An aspartate on a loop, its negative charge next to a pair of residues as oily as cysteine and phenylalanine: that was the landmark of the site we are going to look at. It belonged to our target, a Mu transposase domain-containing protein from Bacillaceae, of which this sequence may be just one domain.

The target: MGTVKPLFPTSRWESREVSKDCFISYLGNKYSVPFRFASQRVKIRVTLEQELEIYDELECIAQHPLISEKAKMSMKAEHFEGIHSAKKRAEAKES

The starting binder, a nanobody: QVQLQESGGGLVQAGGSLRLSCKASGISVSNYATTWYRQAPGKERELVALITSAGNTVTVDSVKGRFTISRDNVQNTVYLEMNNLKPEDTAVYYCNAINFDTRENYWGQGTQVTVSS

Every structure and binding effect you will meet came from computation, and none from measurement. Numbering runs sequentially along each chain, without an antibody scheme.

Our aspartate, Asp21, faced the nanobody's CDR2, which also reached the target's Met73, Met75 and Phe80. CDR3 lay against the target's Phe35, Phe80 and Ile83, and the framework touched its His84. Each mutant carried one substitution in the nanobody and was compared with the best design so far, which I'll call the incumbent.

## Mutant 1: T52Q

We begin in CDR2 with T52Q, for which predicted binding was far weaker. Thr52 had rested against the target's Asp21 and Phe23. With glutamine, the model could not place the nanobody reliably, so I have no new contacts to show you. Perhaps the longer side chain fitted poorly so close to the target.

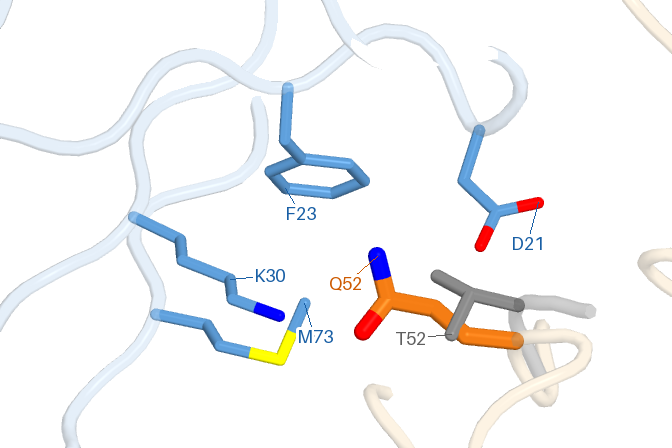
T52Q near the target's Asp21 and Phe23, with the old side chain gray, the new one orange and target residues blue. Throughout, dashed lines are the polar contacts of just the one model drawn; the discussion ignores those that don't recur across predictions.

## Mutant 2: A33Y

A33Y, in CDR1, was expected to reduce affinity. Ala33 had only grazed the target's Asp21, whereas tyrosine hydrogen-bonded to that residue's backbone and reached the target's Phe80. But the nanobody shifted, and although polar contacts formed elsewhere, its Thr52 and Ser53 lost contacts with Asp21. Making room for the ring apparently cost more than it returned.

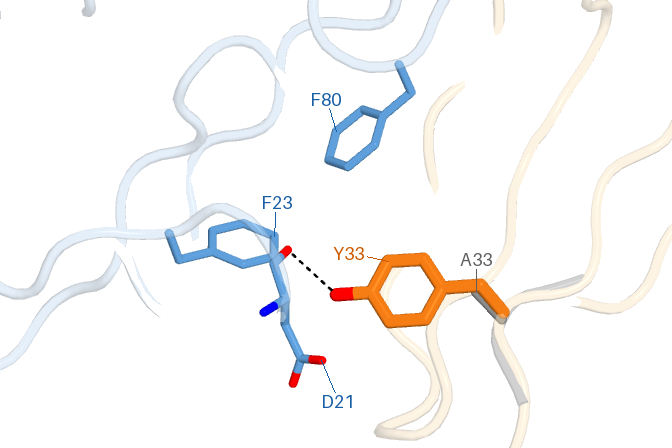
A33Y with the target's Asp21, Phe23 and Phe80, the old binder laid onto the new pose.

## Mutant 3: F100W

With F100W, in CDR3, the modelled interface deteriorated. Phe100 had nestled among the target's Asp21, Cys22, Phe35, Phe80 and Ile83. Tryptophan kept all of these and added Ala38, while the nanobody's Arg103 lost touch with Phe35. The contacts offer no clear explanation, though the larger ring may have crowded this mostly hydrophobic pocket.

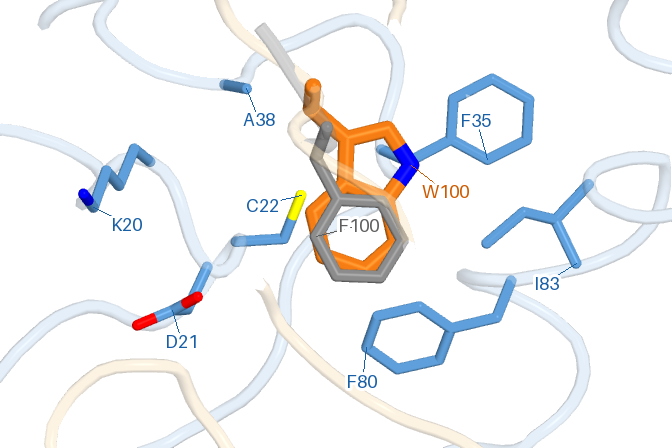
F100W among the target's Cys22, Phe35, Ala38, Phe80 and Ile83.

## Mutant 4: S53N

Back in CDR2, S53N left predicted binding about the same. Ser53 had hydrogen-bonded to the target's Asp21 through both backbone and side chain. Asparagine kept only the backbone bond, which suggests that the serine hydroxyl was dispensable. The incumbent stayed.

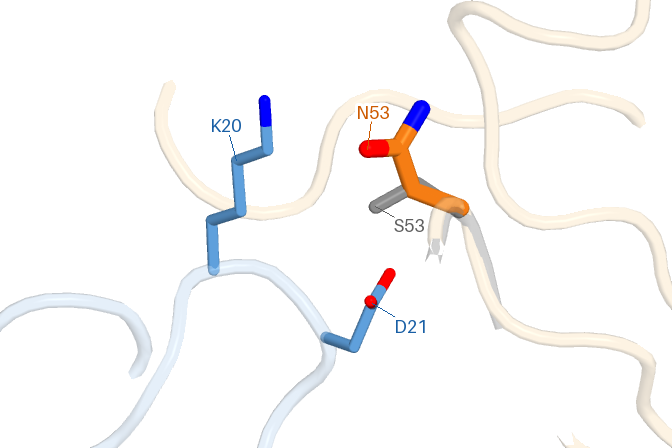
S53N beside the target's Lys20 and Asp21.

## Mutant 5: A33K

A33K made the nanobody far less likely to bind, by the model. You might have expected a lysine to pair with the target's Asp21, which alanine just brushed, but no dependable pose emerged. Taken with the tyrosine, this suggests that position 33 had little room for a large side chain.

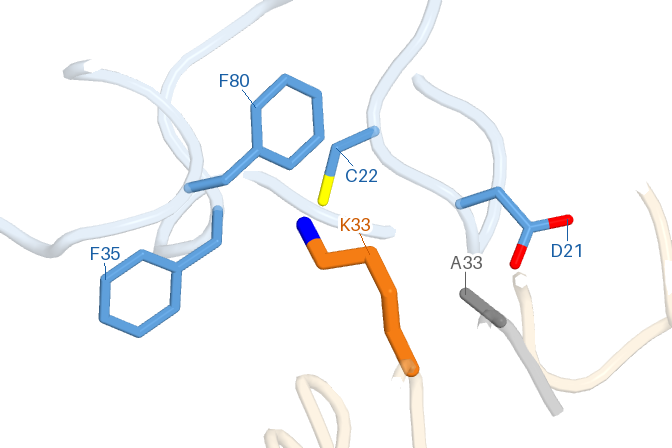
A33K near the target's Asp21, Cys22, Phe35 and Phe80.

## Mutant 6: T52N

For T52N, the predicted effect was positive. Asparagine stayed against the target's Asp21 and gave up threonine's contact with Phe23. Over in CDR3, Asp101 now met the target's Lys20, and Arg103 traded its contact with Phe35 for a hydrogen bond to the backbone of Arg36. An amide one carbon shorter than glutamine's may have let the loops settle more comfortably. This mutant became the incumbent, and we carry Asn52 forward.

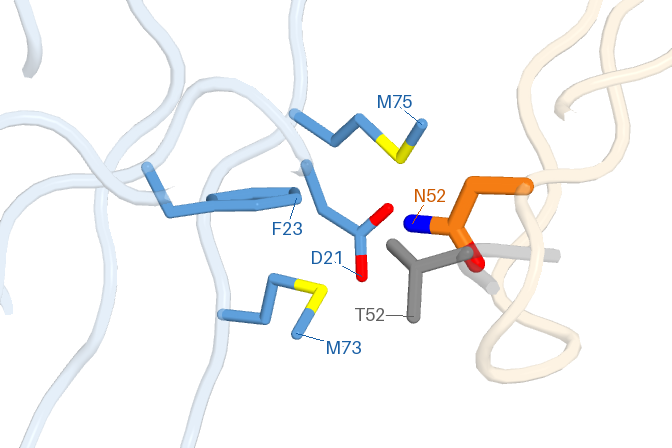
T52N with the target's Asp21, Phe23, Met73 and Met75.

## Mutant 7: F100Y

F100Y was expected to reduce affinity sharply. Phenylalanine had sat against the target's Cys22, Phe35, Phe80 and Ile83; with tyrosine, the model found no convincing arrangement. The difference was a single hydroxyl, which in such nonpolar surroundings would probably have had to shed water without gaining a partner.

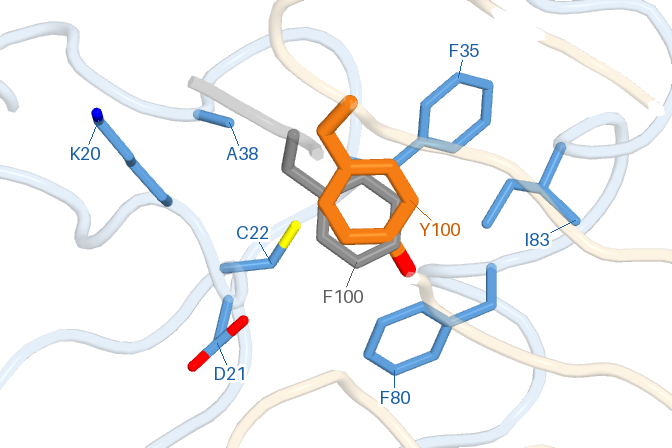
F100Y near the target's Cys22, Phe35, Phe80 and Ile83.

## Mutant 8: A54D

Predicted binding was weaker with A54D, in CDR2. Alanine had made only glancing contact with the target's Asp21, and the substitution placed another negative charge close to it. Repulsion between the carboxylates is the natural reading.

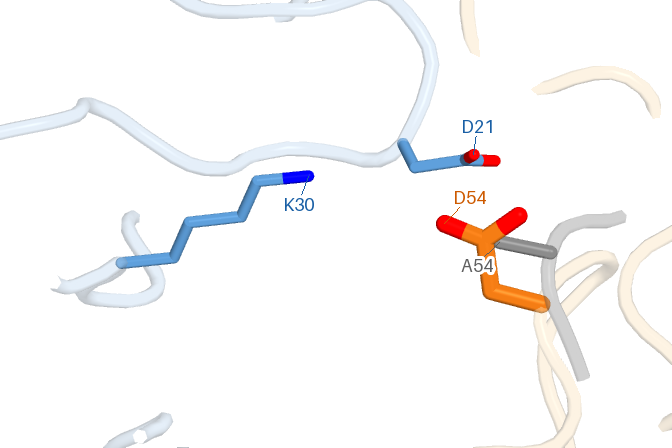
A54D with the target's Asp21 and Lys30.

## Mutant 9: V58P

Further along CDR2, V58P had a negative predicted effect. Val58 had leaned on the target's Met75 and Ala77. Proline kept Met75 and exchanged Ala77 for Phe23 and Met73, while the nanobody's Asp101 lost the target's Lys20. Other binder residues also closed in on Met75, so contacts were hardly scarce. Proline's constrained backbone may have altered how this stretch lay.

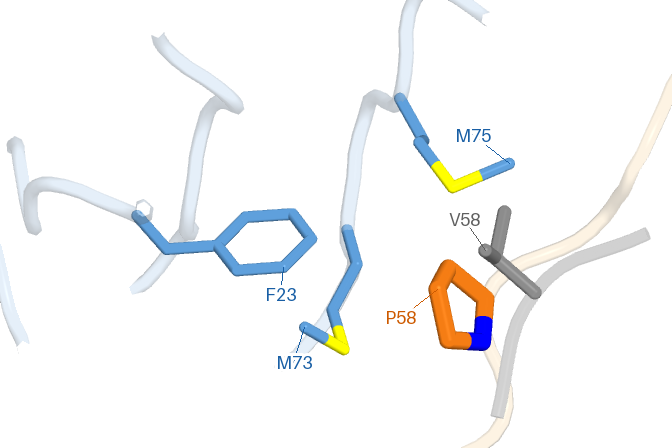
V58P with the target's Phe23, Met73 and Met75, the old binder laid onto the new pose.

## Mutant 10: F100I

F100I left the nanobody less likely to bind, by the model. Isoleucine still touched the target's Phe80 and Ile83 but fell short of Cys22 and Phe35. In CDR2, Asn52 and Ser53 also lost contacts with the target's Asp21. Being hydrophobic was apparently not enough: the pocket seemed to need the reach and flat shape of a phenyl ring.

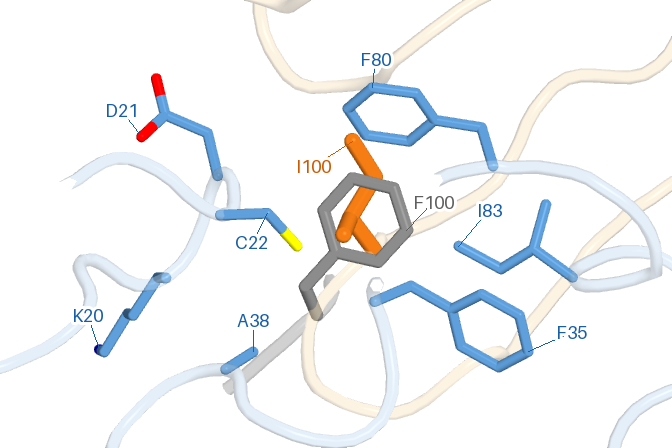
F100I with the target's Cys22, Phe35, Phe80 and Ile83.

## Mutant 11: V58Y

The modelled interface deteriorated badly with V58Y. Tyrosine retained valine's contact with the target's Met75 but lost Ala77. In CDR3, Asp101 parted from the target's Lys20, and Arg103 came near the like-charged Arg89. I would infer that the ring was too bulky for a spot that suited valine.

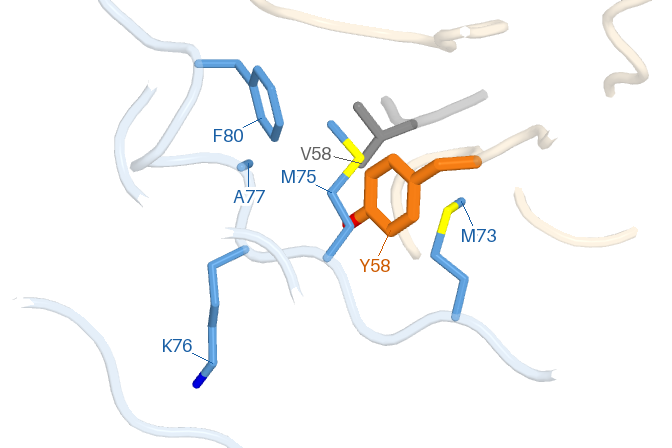
V58Y with the target's Met75, Lys76 and Ala77.

## Mutant 12: N52E

N52E weakened predicted binding. Glutamate formed a salt bridge with the target's Lys30 and reached Met73, but it also brought a negative charge up to Asp21, where asparagine had been neutral. The pose shifted, and the nanobody's Leu47 and Val58 came off the target's Ala77. The salt bridge may explain why the penalty was milder than glutamine's had been, without making up for the added length and repulsion.

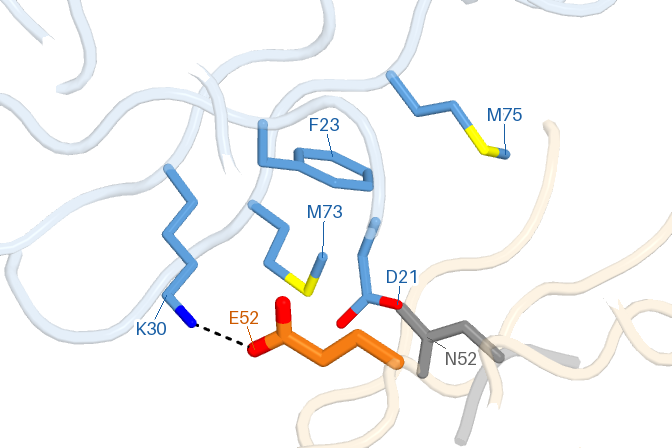
N52E with the target's Asp21, Lys30 and Met73.

## Mutant 13: L50V

L50V, in CDR2, was expected to enhance affinity. Leucine had touched the target's Phe80; valine touched both Phe80 and Met75. Notice that the smaller residue gained a neighbour, perhaps because it let the surfaces sit closer. There were apparent costs too, as the nanobody's Phe100 lost the target's Ile83 and its Arg103 approached Arg89. The new incumbent carried both Val50 and Asn52.

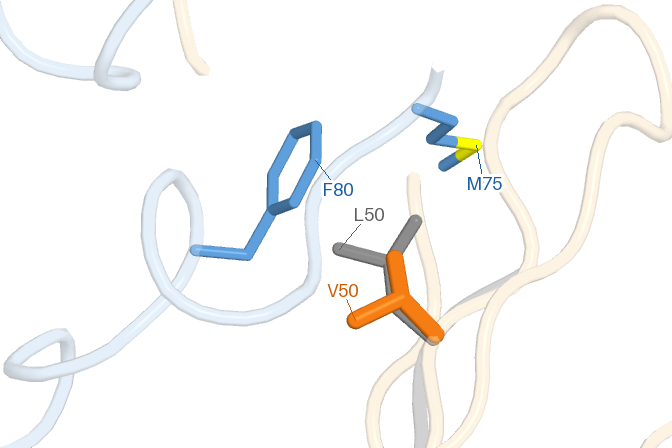
L50V against the target's Met75 and Phe80.

## Mutant 14: S53T

With S53T, the predicted effect was essentially neutral. Threonine preserved serine's hydrogen bond to the target's Asp21 and added a backbone bond. As with asparagine, changing the details of this bonding mattered little, and Ser53 remained.

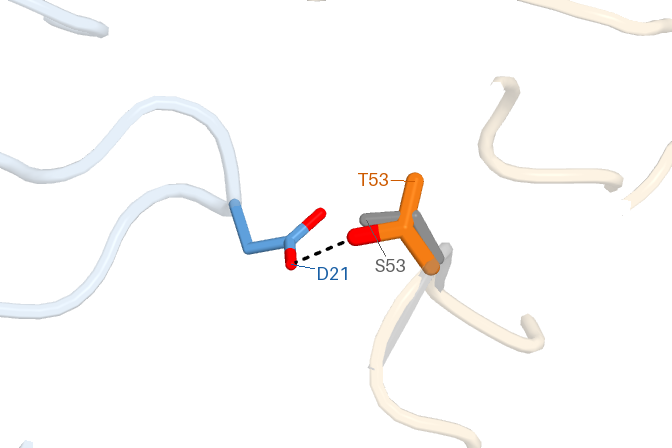
S53T beside the target's Asp21.

## Mutant 15: V58L

For V58L, predicted binding was much weaker. Leucine kept the target's Met75 and Ala77 and added Lys76, so locally nothing looked amiss. Farther away, the nanobody's Tyr37 and Arg103 lost hydrogen bonds to the backbone of the target's Gly82 and Lys87, respectively, and Asp101 lost Lys20. Even one extra carbon may have levered the nanobody out of position.

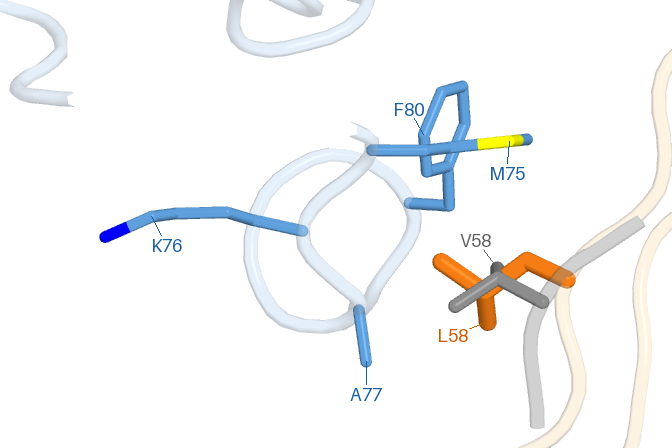
V58L with the target's Met75, Lys76 and Ala77.

## Mutant 16: R103E

R103E, in CDR3, reduced the expected affinity. Arg103 had been close to the target's Arg89, so reversing its charge might sound attractive. But it had also hydrogen-bonded to the backbone of the target's Arg36 and Lys87 and lain against Arg36 and Lys88. Glutamate made no lasting contact, and the neighbouring Asp101 and Thr102 lost backbone bonds with Arg89. Arginine's reach and hydrogen-bond donors seemed to outweigh any repulsion.

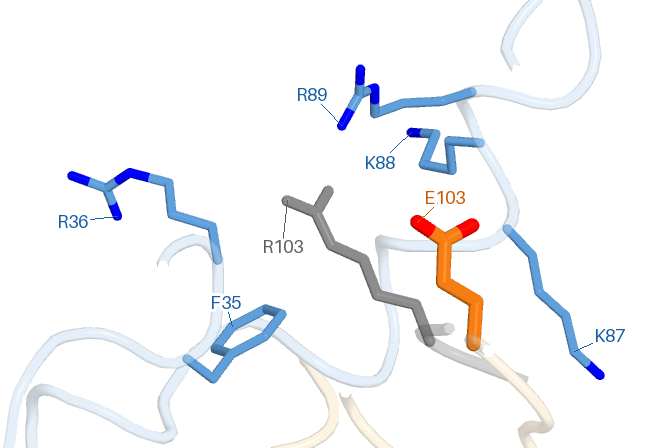
R103E with the target's Arg36, Lys87, Lys88 and Arg89.

## Mutant 17: A54V

A54V left the nanobody about as likely to bind, by the model. Like alanine, valine merely skimmed the target's Asp21, although the nanobody's Arg103 lost its bond to the target's Lys87. This tolerance supports the idea that aspartate's trouble here was its charge. The incumbent kept Ala54.

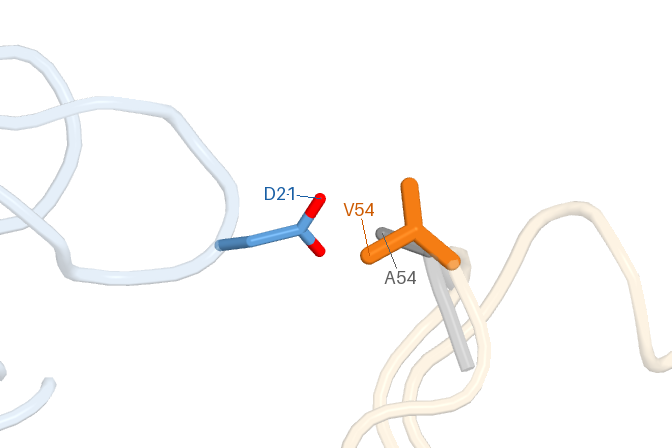
A54V beside the target's Asp21.

## Mutant 18: N52G

The predicted effect of N52G was strongly negative. Glycine gave up nearly all of asparagine's contact with the target's Asp21. The nanobody's Ala54 gained a backbone bond to that aspartate, but its framework Tyr37 lost bonds to the target's Gly82 and Ile83. Without a side chain here, CDR2 may have lost a support that kept the whole nanobody aligned.

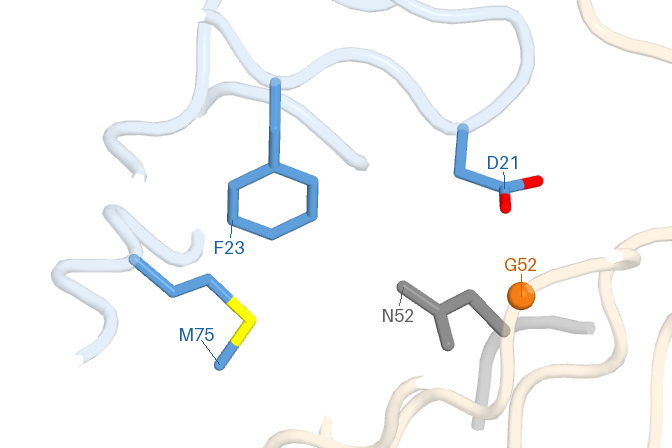
N52G with the target's Asp21, Phe23 and Met75.

## Mutant 19: V50F

V50F made predicted binding far weaker. Valine had fitted against the target's Met75 and Phe80, and with phenylalanine the model reached no trustworthy pose. Since valine had already done better than leucine, the space probably favored a compact side chain.

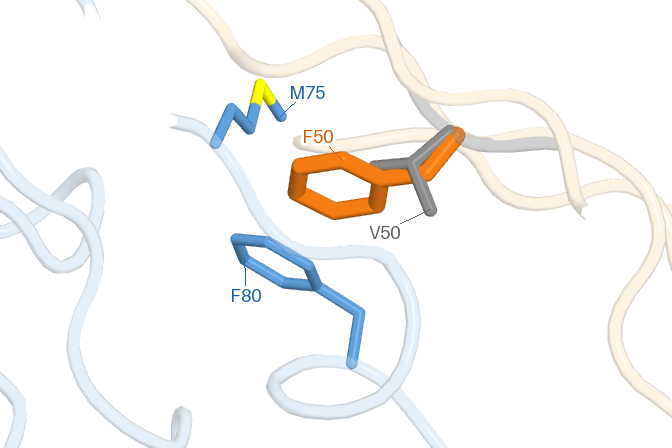
V50F with the target's Met75 and Phe80, the mutant laid onto the earlier design's pose.

## What the target asked for

The best design was therefore the starting nanobody with T52N and L50V. Its predicted binding was stronger than at the start, with moderate confidence in the modelled interface.

Its sequence: QVQLQESGGGLVQAGGSLRLSCKASGISVSNYATTWYRQAPGKERELVAVINSAGNTVTVDSVKGRFTISRDNVQNTVYLEMNNLKPEDTAVYYCNAINFDTRENYWGQGTQVTVSS

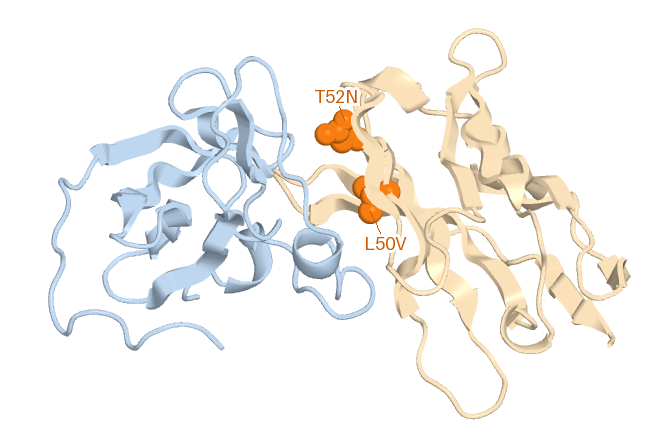
The whole final complex, with the target pale blue, the binder pale orange and the side chains that differ from the start as orange spheres.

So what should you take home? The predictions favored a close hydrophobic fit. The nanobody's Phe100 suited the pocket formed by the target's Cys22, Phe35 and Phe80 better than a larger, smaller or hydroxylated side chain. Against the target's Met75, they favored compact valines at binder positions 50 and 58.

Facing the target's Asp21, they favored a short, neutral, polar side chain at position 52, with asparagine the best tried. Position 53 accepted serine, threonine or asparagine, position 54 accepted alanine or valine, and position 33 did best as alanine.

Along the target's basic edge, they favored keeping Arg103 for its bonds to the target's backbone. The nanobody's Asp101 also met the target's Ser39 and Arg89, while framework residues Tyr37, Leu47 and Trp107 covered the stretch from Ala77 to His84, though none of these was varied.

Finally, the predictions argued against negative charge beside Asp21, glycine or a long side chain at 52, proline at 58, reversing the charge at 103, and added bulk at 33, 50 or 58, even where that bulk brought new contacts.